Edits to a minibinder on the small subunit of 3-isopropylmalate dehydratase

The chemical problem at this site was one of mixed company. The middle of the patch was greasy, built from leucine, isoleucine, valine, alanine and aromatic side chains on the target's helices, while arginines stood around it. A binder had to bury apolar surface in the middle without stranding charge there, and still find partners for the arginines and for the exposed backbone near the chain's end. The target was the small subunit of 3-isopropylmalate dehydratase from Pollutimonas bauzanensis, an enzyme of leucine biosynthesis. Every structure described here was a computed model, and whether an edit strengthened, weakened or preserved binding was also judged by computation, never at the bench.

Target sequence: MTRLGDSISGDTILPSRHSFLPGPEMAEQVLSELGAEVNRRVRQRPILCAGPAFGYGTGRESPARALAAAGVKALIGGPFARMFYRNAINNGILVVEAPDVYADVEEGSYLRILLADGRIEGLARNWRFAPIPDFVLDVLRAGGLIGYARQRPELLRQGGS

Starting binder, 63 residues: GPFSFKEWLKGMEEFLVEFFKDLGEYGFAALVNFFIKLFDIKDEEDKKALTSYLKKYYDEANQ

Here is the predicted structure of the unmutated complex.
């Protein structure tokens, strides 16, 4: 996993000037404000641990889209900014509120997320996290809200019987 | 569901444009219905508010 710091703003995740980049170019820019090596680590180790307020300061969707374009699968730690949390789920990124995990791990630590069990496994320790609502799980399994809509054509019908 | 549509729609503008672009084979009414069913919206005034809010971003996606 890649360890990030505390209070990383949405603008630090992706500056607003990059909000309209295509996905591959957006992936090259995500978290590069923290240094080019941070971007490379995130793209190689797509489980991120972050401190409080990750994603704060903007409601823009593009920071979460940029993380997804970079291949980020999960964010662990928090508490996360509320609009960022929703935008991450909409883009198929698992978000786990687990400040105790963030407090315990170091850069490069091995983590395995057992989503059905509500557990995170490390080499020397396990942690538990609060149950994820079924709706959120369904969206995540579909790869985000767009994928969810495509897999549920009954939700796209207007009225009727 | 676990999220109110008013809370979910706050700050979703960029996502909604991409949503409508990606699902462009569906008509506006069908895409509005997706959100109505997703949020289990029953109140007719709320349905009208949702429709008006989404129309702006649907039009933007098709420009």
């Amino acid at each position: 996993m890649t360890r990030l710091g505390d209070s990383i703003s949405g603008d630090t995740i992706l500056p607003s000037r990059h909000s309209f980049l295509p996905g591959p170019e957006m992936a090259e820019q995500v978290l590069s404000e923290l240094g080019a090596e941070v971007n490379r680590r995130v793209r190689q180790r797509p489980i991120l641990c972050a401190g409080p307020a990750f994603g704060y300061g903007t409601g823009r969707e593009s920071p979460a889209r940029a993380l997804a374009a970079a291949g980020v699968k999960a964010l662990i730690g928090g508490p996360f900014a509320r609009m960022f949390y929703r935008n991450a789920i909409n883009n198929g990124i698992l978000v786990v509120e687990a400040p105790d995990v963030y407090a315990d791990v170091e850069e490069g630590s091995y983590l395995r997320i057992l989503l059905a069990d509500g557990r995170i496994e490390g080499l020397a320790r396990n942690w538990r996290f609060a149950p994820i609502p079924d709706f959120v799980l369904d969206v995540l399994r579909a790869g985000g809200l767009i994928g969810y809509a495509r897999q549920r054509p009954e939700l796209l019908r207007q009225g009727g019987s | 569901g676990p999220f109110s549509f008013k809370e979910w729609l706050k700050g979703m503008e960029e996502f909604l444009v991409e949503f409508f672009k990606d699902l462009g084979e569906y008509g506006f009414a069908a895409l509005v219905n997706f959100f109505i069913k997703l949020f289990d919206i029953k109140d007719e005034e709320d349905k009208k508010a949702l429709t008006s809010y989404l129309k702006k971003y649907y039009d933007e996606a098709n420009q």

In the starting model, three binder helices covered the patch. On helix 1, W8 lay against the target's R86, N90 and F135. On helix 2, F15 and F19 covered L145, I146 and A149, and D22 reached R150. On helix 3, F34 sat deepest, among L145, Y148, A149, L155 and L156.

1. Trial 1 was A30S, on helix 3 of the binder. A30 had only grazed the target's L155 and L156. Predicted affinity for the target after A30S: unchanged, so the starting design stayed the best design so far. In the model, the S30 side chain hydrogen-bonded to the backbone of L156 and rested against that residue, while E7 of the binder formed a salt bridge with R82. The new hydrogen bond may have been offset by the cost of burying a polar group.

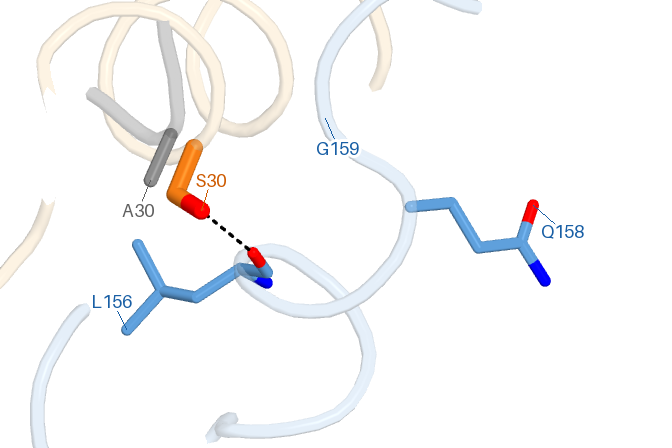
Close-up of A30S with target residues L156, Q158 and G159; the old side chain is gray, the new one orange and the target blue. The close-ups each come from a single predicted structure, whose polar contacts are dashed; a bond that most other predictions lack is treated as absent in the text.

2. Trial 2 was F19L, on helix 2. F19 had packed against the target's I146 and A149. Within the binder, the F19L change was predicted to decrease its affinity for the target, and the edit was dropped. The model gave no reliable placement for L19, so its contacts can't be read. The likely reason is lost bulk: leucine is smaller than phenylalanine and has no aromatic ring to cover the same greasy surface.

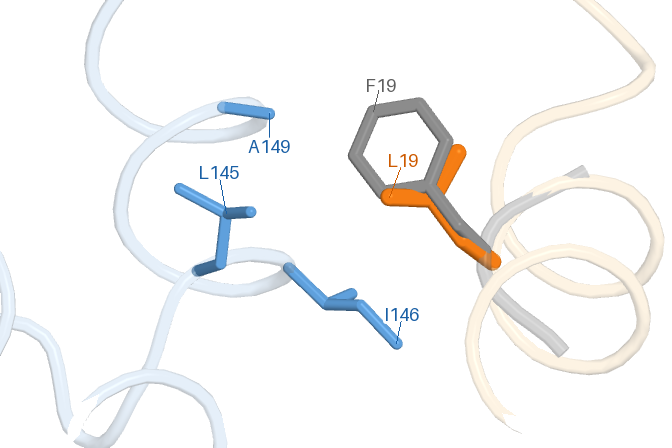
Close-up of F19L with target residues L145, I146 and A149.

3. Trial 3 was K10P, in the loop after helix 1. K10 had met the target through its backbone, which hydrogen-bonded to R86. Predicted binding with K10P held level, and the best design so far was kept as it was. P10 still made the backbone hydrogen bond to R86, and M12 of the binder came to rest on N90. Since the contact belonged to the backbone, the lysine side chain was probably contributing little.

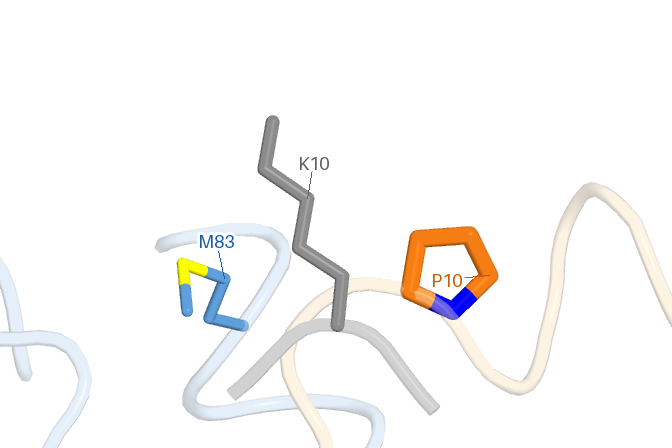
Close-up of K10P with target residue M83.

4. Trial 4 was E18Q + F35E. E18, on helix 2, had made slight contact with the target's R65 and I146; F35, on helix 3, had lightly touched L145. The E18Q + F35E variant was predicted to be a weaker binder than the running best, and neither edit was carried forward. No trustworthy pose came out for either new residue. A negative charge facing L145 is a plausible culprit, but the two edits were never separated.

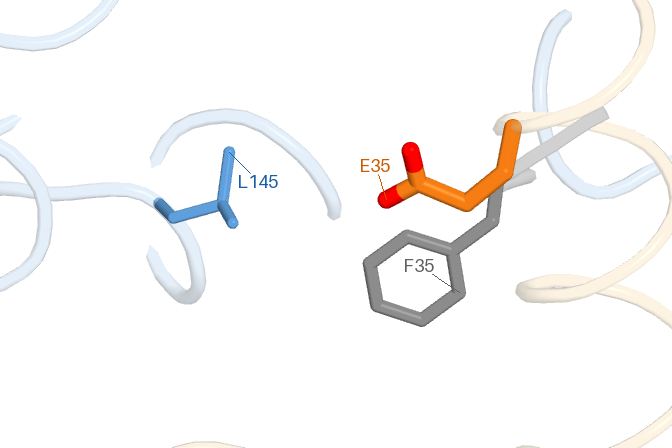
Close-up of F35E, the variant laid onto the earlier design's pose, with target residue L145.

5. Trial 5 was F34Y, in the middle of helix 3. F34 had packed among the target's L145, Y148, A149, L155 and L156, and its backbone had hydrogen-bonded with the backbone of L155. Predicted affinity for the target after F34Y: reduced, and F34 was retained. The model couldn't place Y34 with confidence. Tyrosine adds a polar hydroxyl to phenylalanine, and that group probably sat poorly in such greasy surroundings.

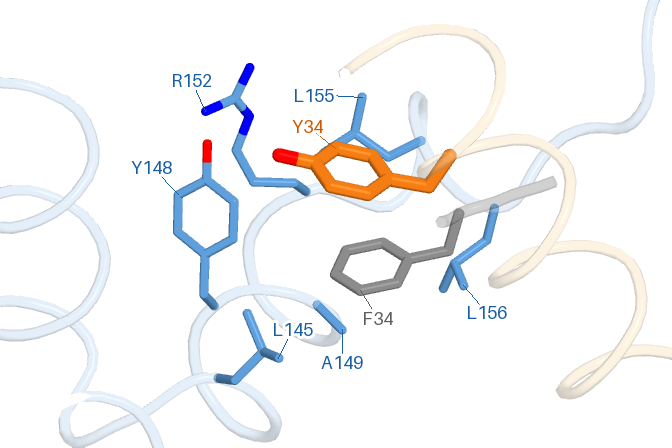
Close-up of F34Y, the variant laid onto the earlier design's pose, with target residues L145, Y148, A149, R152, L155 and L156.

6. Trial 6 was E25W, in the loop between helices 2 and 3. E25 had formed a salt bridge with the target's R150. Within the binder, the E25W change was predicted to decrease its affinity for the target, so E25 stayed. The new tryptophan had no dependable position in the model. Tryptophan carries no charge and can't replace a salt bridge, which may account for the loss.

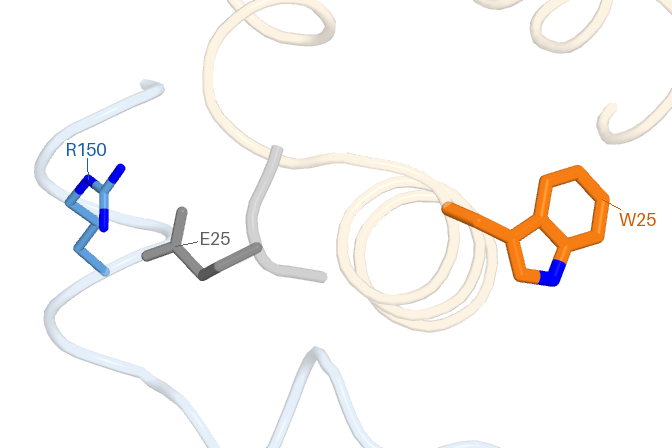
Close-up of E25W, the variant laid onto the earlier design's pose, with target residue R150.

7. Trial 7 was D22A + A30S. D22, near the end of helix 2, had packed on the target's I146, formed a salt bridge with R150 and made a backbone hydrogen bond to that same arginine. A30 had only brushed L155 and L156. Predicted binding with D22A + A30S improved, and the pair became the best design so far. A22 kept the packing on I146 and the backbone hydrogen bond but gave up the salt bridge; S30 again bonded to the backbone of L156. F3 lost its packing on F135. A30S alone had been level, which points towards D22A or the combination. Perhaps the acid had cost more to bury beside I146 than its salt bridge returned.

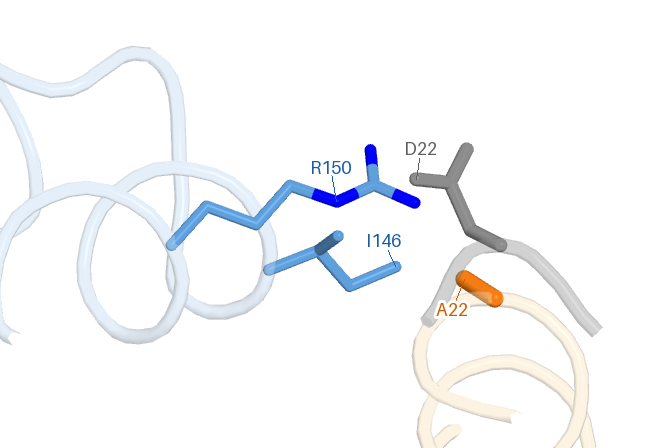
Close-up of D22A with target residues I146 and R150.

8. Trial 8 was S30P + F35S, both on helix 3. S30 had held the backbone of the target's L156 with its side chain, and F35 had made a light contact with L145. The S30P + F35S variant was predicted to be a much weaker binder than the running best, and both edits were left behind. Neither new residue was placed reliably. Proline can't make the serine's side-chain hydrogen bond and tends to disrupt a helix, though F35S may have shared in the damage.

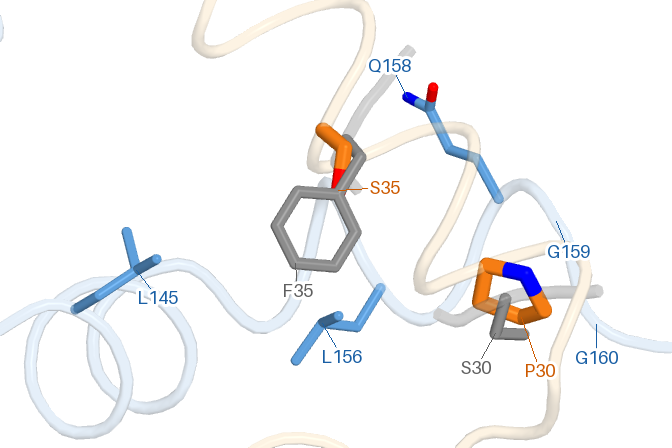
Close-up of S30P + F35S with target residues L145, L156, Q158, G159 and G160.

9. Trial 9 was F5W, on helix 1. F5 had no steady contact with the target. Predicted affinity for the target after F5W: improved, and W5 was carried forward in the best design so far. W5 didn't touch the target steadily either. Elsewhere, M12 gained packing on M83 and N87, while K10 lost its backbone hydrogen bond to R86 and F15 its packing on I146. The benefit was therefore probably indirect, perhaps through the larger aromatic ring packing within the binder.

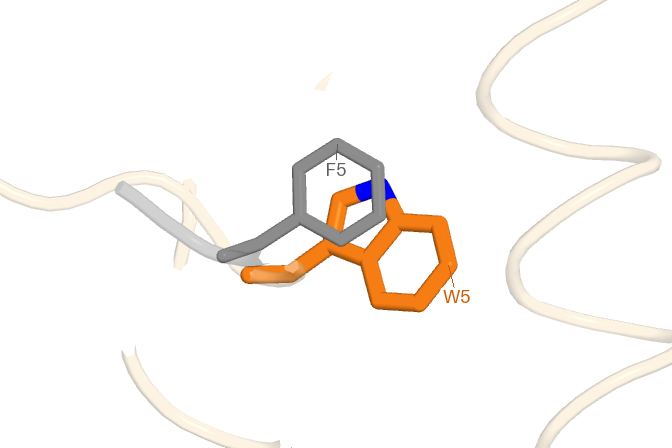
Close-up of F5W, where no target residue is close enough to be drawn.

10. Trial 10 was L23I, in the loop just after helix 2. L23 had packed on the target's R150. Within the binder, the L23I change was predicted to decrease its affinity for the target, and by a wide margin; L23 was kept. Yet I23 packed on R150 just as leucine had. The contacts don't explain this drop.

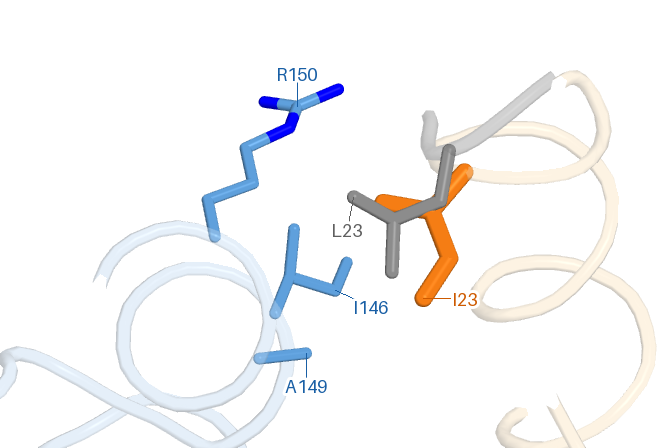
Close-up of L23I with target residues I146, A149 and R150.

11. Trial 11 was F3M + G11W. F3, in the loop before helix 1, was by then resting on the target's P133, and G11, in the loop after that helix, came just within reach of M83. Predicted binding with F3M + G11W worsened greatly, and the best design so far stood. Neither M3 nor W11 settled into a believable position. Replacing glycine with tryptophan puts a great deal of bulk near M83, which may not have fitted, but the share due to F3M is unknown.

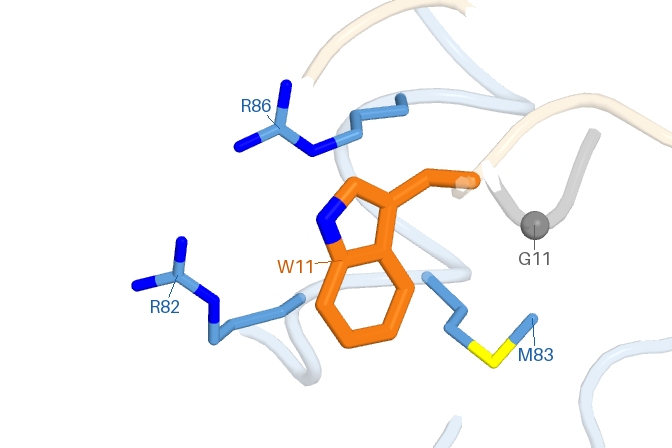
Close-up of G11W with target residues R82, M83 and R86.

12. Trial 12 was M12L, in that same loop after helix 1. M12 had packed on the target's M83, R86 and N87. The M12L variant was predicted to be no different from the running best in binding, so M12 remained for the time being. L12 packed on R86 alone. In exchange, the backbones of W8 and K10 hydrogen-bonded to R86, and L23 packed on I146. These gains may have balanced the contacts given up by the shorter side chain.

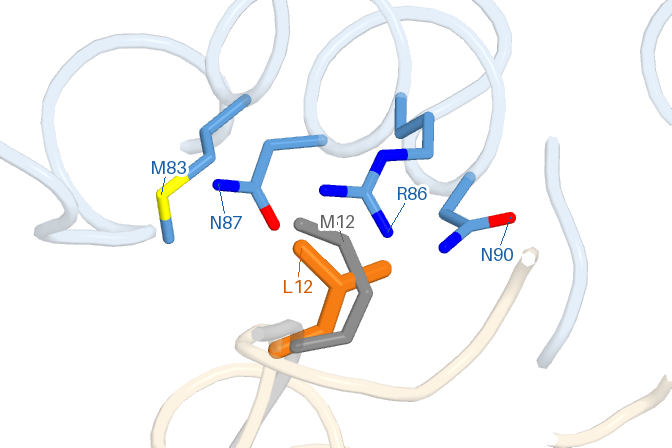
Close-up of M12L with target residues M83, R86, N87 and N90.

13. Trial 13 was F3L + S30L. F3 had packed on the target's P133; S30 had packed on L156 and hydrogen-bonded to its backbone. Predicted affinity for the target after F3L + S30L: strongly reduced, and both edits were discarded. The model was unsure where either leucine went. Leucine's side chain can't form the hydrogen bond that serine made, a likely part of the loss, though F3L wasn't tested apart from it.

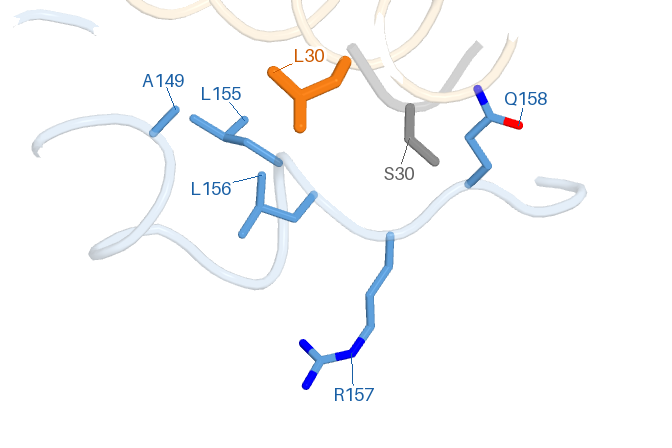
Close-up of S30L with target residues A149, L155, L156, R157 and Q158.

14. Trial 14 was F3I, a single edit in the loop before helix 1. F3 had again been packing on the target's P133. Within the binder, the F3I change was predicted to increase its affinity for the target, and I3 joined the best design so far. I3 packed on F135 instead, and the backbones of W8 and K10 both hydrogen-bonded to R86. An apolar side chain against F135 is a sensible match, and the restored bonds to R86 may have helped.

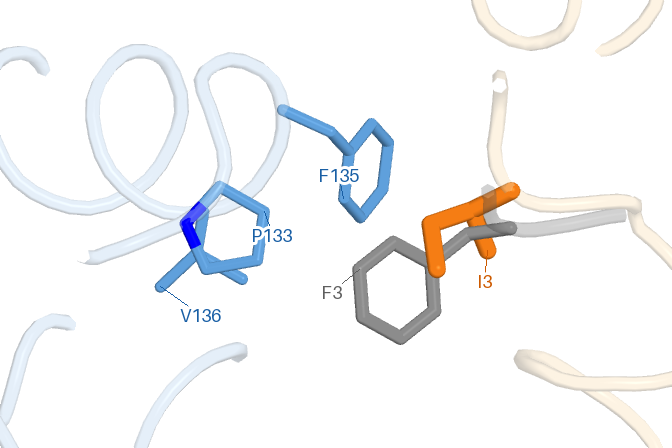
Close-up of F3I with target residues P133, F135 and V136.

15. Trial 15 was F15M + F34Y. F15, on helix 2, had packed on the target's E61, N90 and L145; F34 still had its place among L145, Y148, A149, L155 and L156, with its backbone bonded to that of L155. Predicted binding with F15M + F34Y worsened greatly, and both phenylalanines stayed. M15 kept the contacts of F15. Y34 was placed this time, its side chain hydrogen-bonding to the backbone of L145 and A149, but it lost the packing on L145 and the backbone bond to L155. W8 and K10 also lost their bonds to R86. As in trial 5, a hydroxyl in a greasy pocket is a fair suspect, although F15M may have contributed.

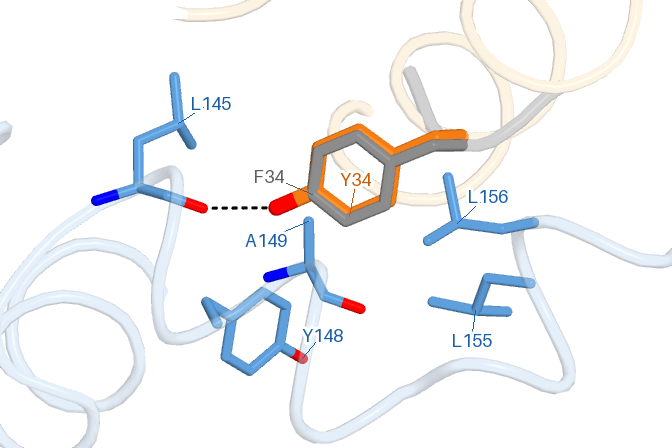
Close-up of F34Y with target residues L145, Y148, A149, L155 and L156.

16. Trial 16 was M12L + G24P. M12 had packed on the target's M83, R86 and N87, while G24, in the loop after helix 2, had no steady contact. The M12L + G24P variant was predicted to be a stronger binder than the running best, and it took over that place. L12 packed on R86, P24 touched nothing on the target steadily, and the backbone of A29 gained a hydrogen bond to Q158. M12L had been level in an earlier background, so G24P may have helped by stiffening the loop, but it was never tried alone.

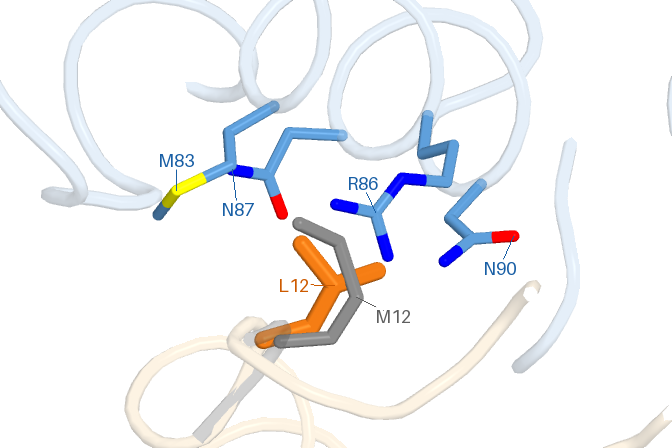
Close-up of M12L with target residues M83, R86, N87 and N90.

The design from trial 16 was the overall best, and it was predicted to bind far more strongly than the start. It carried F3I, F5W, M12L, D22A, G24P and A30S.

Final binder: GPISWKEWLKGLEEFLVEFFKALPEYGFASLVNFFIKLFDIKDEEDKKALTSYLKKYYDEANQ

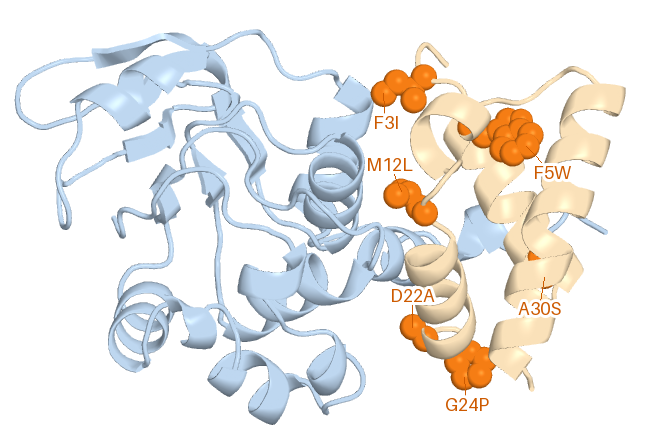
The whole final complex, with the target pale blue, the binder pale orange and the side chains that differ from the start shown as orange spheres.

What, then, did this target want from a binder? The predictions favor large apolar side chains over its greasy middle. Position 34 wants phenylalanine: tyrosine lost out alone and again in company. Position 19 wants phenylalanine rather than leucine. W8, never varied, lay across the target's Y85, R86, I89, N90, F135 and V136 in the final model and looks worth keeping. At position 3, isoleucine facing F135 did well; methionine and leucine fell only alongside other edits, so they aren't ruled out.

Around the edge, the needs were more particular. Position 30 suits a small serine that can reach the backbone of L156; proline and leucine there both belonged to losing pairs. Position 22, beside I146 and R150, seems to favor small, apolar alanine over an acid, though that edit was tested only with A30S. Position 23 favored leucine over isoleucine, for reasons the contacts don't show. E25 was better than tryptophan, but its salt bridge to R150 wasn't among the final model's steady contacts, so that bond shouldn't be leaned on too heavily. R86 was met largely by backbone at positions 7, 8 and 10, which makes the path of the chain there matter as well as the side chains.

The things to avoid, on these predictions, are a hydroxyl at position 34 and a smaller side chain at 19. More tentatively, because the edits came in pairs, one would also avoid acid or serine at 35 and bulk at 11. Finally, W5 helped without steady contact with the target, a reminder that residues behind the interface can matter too.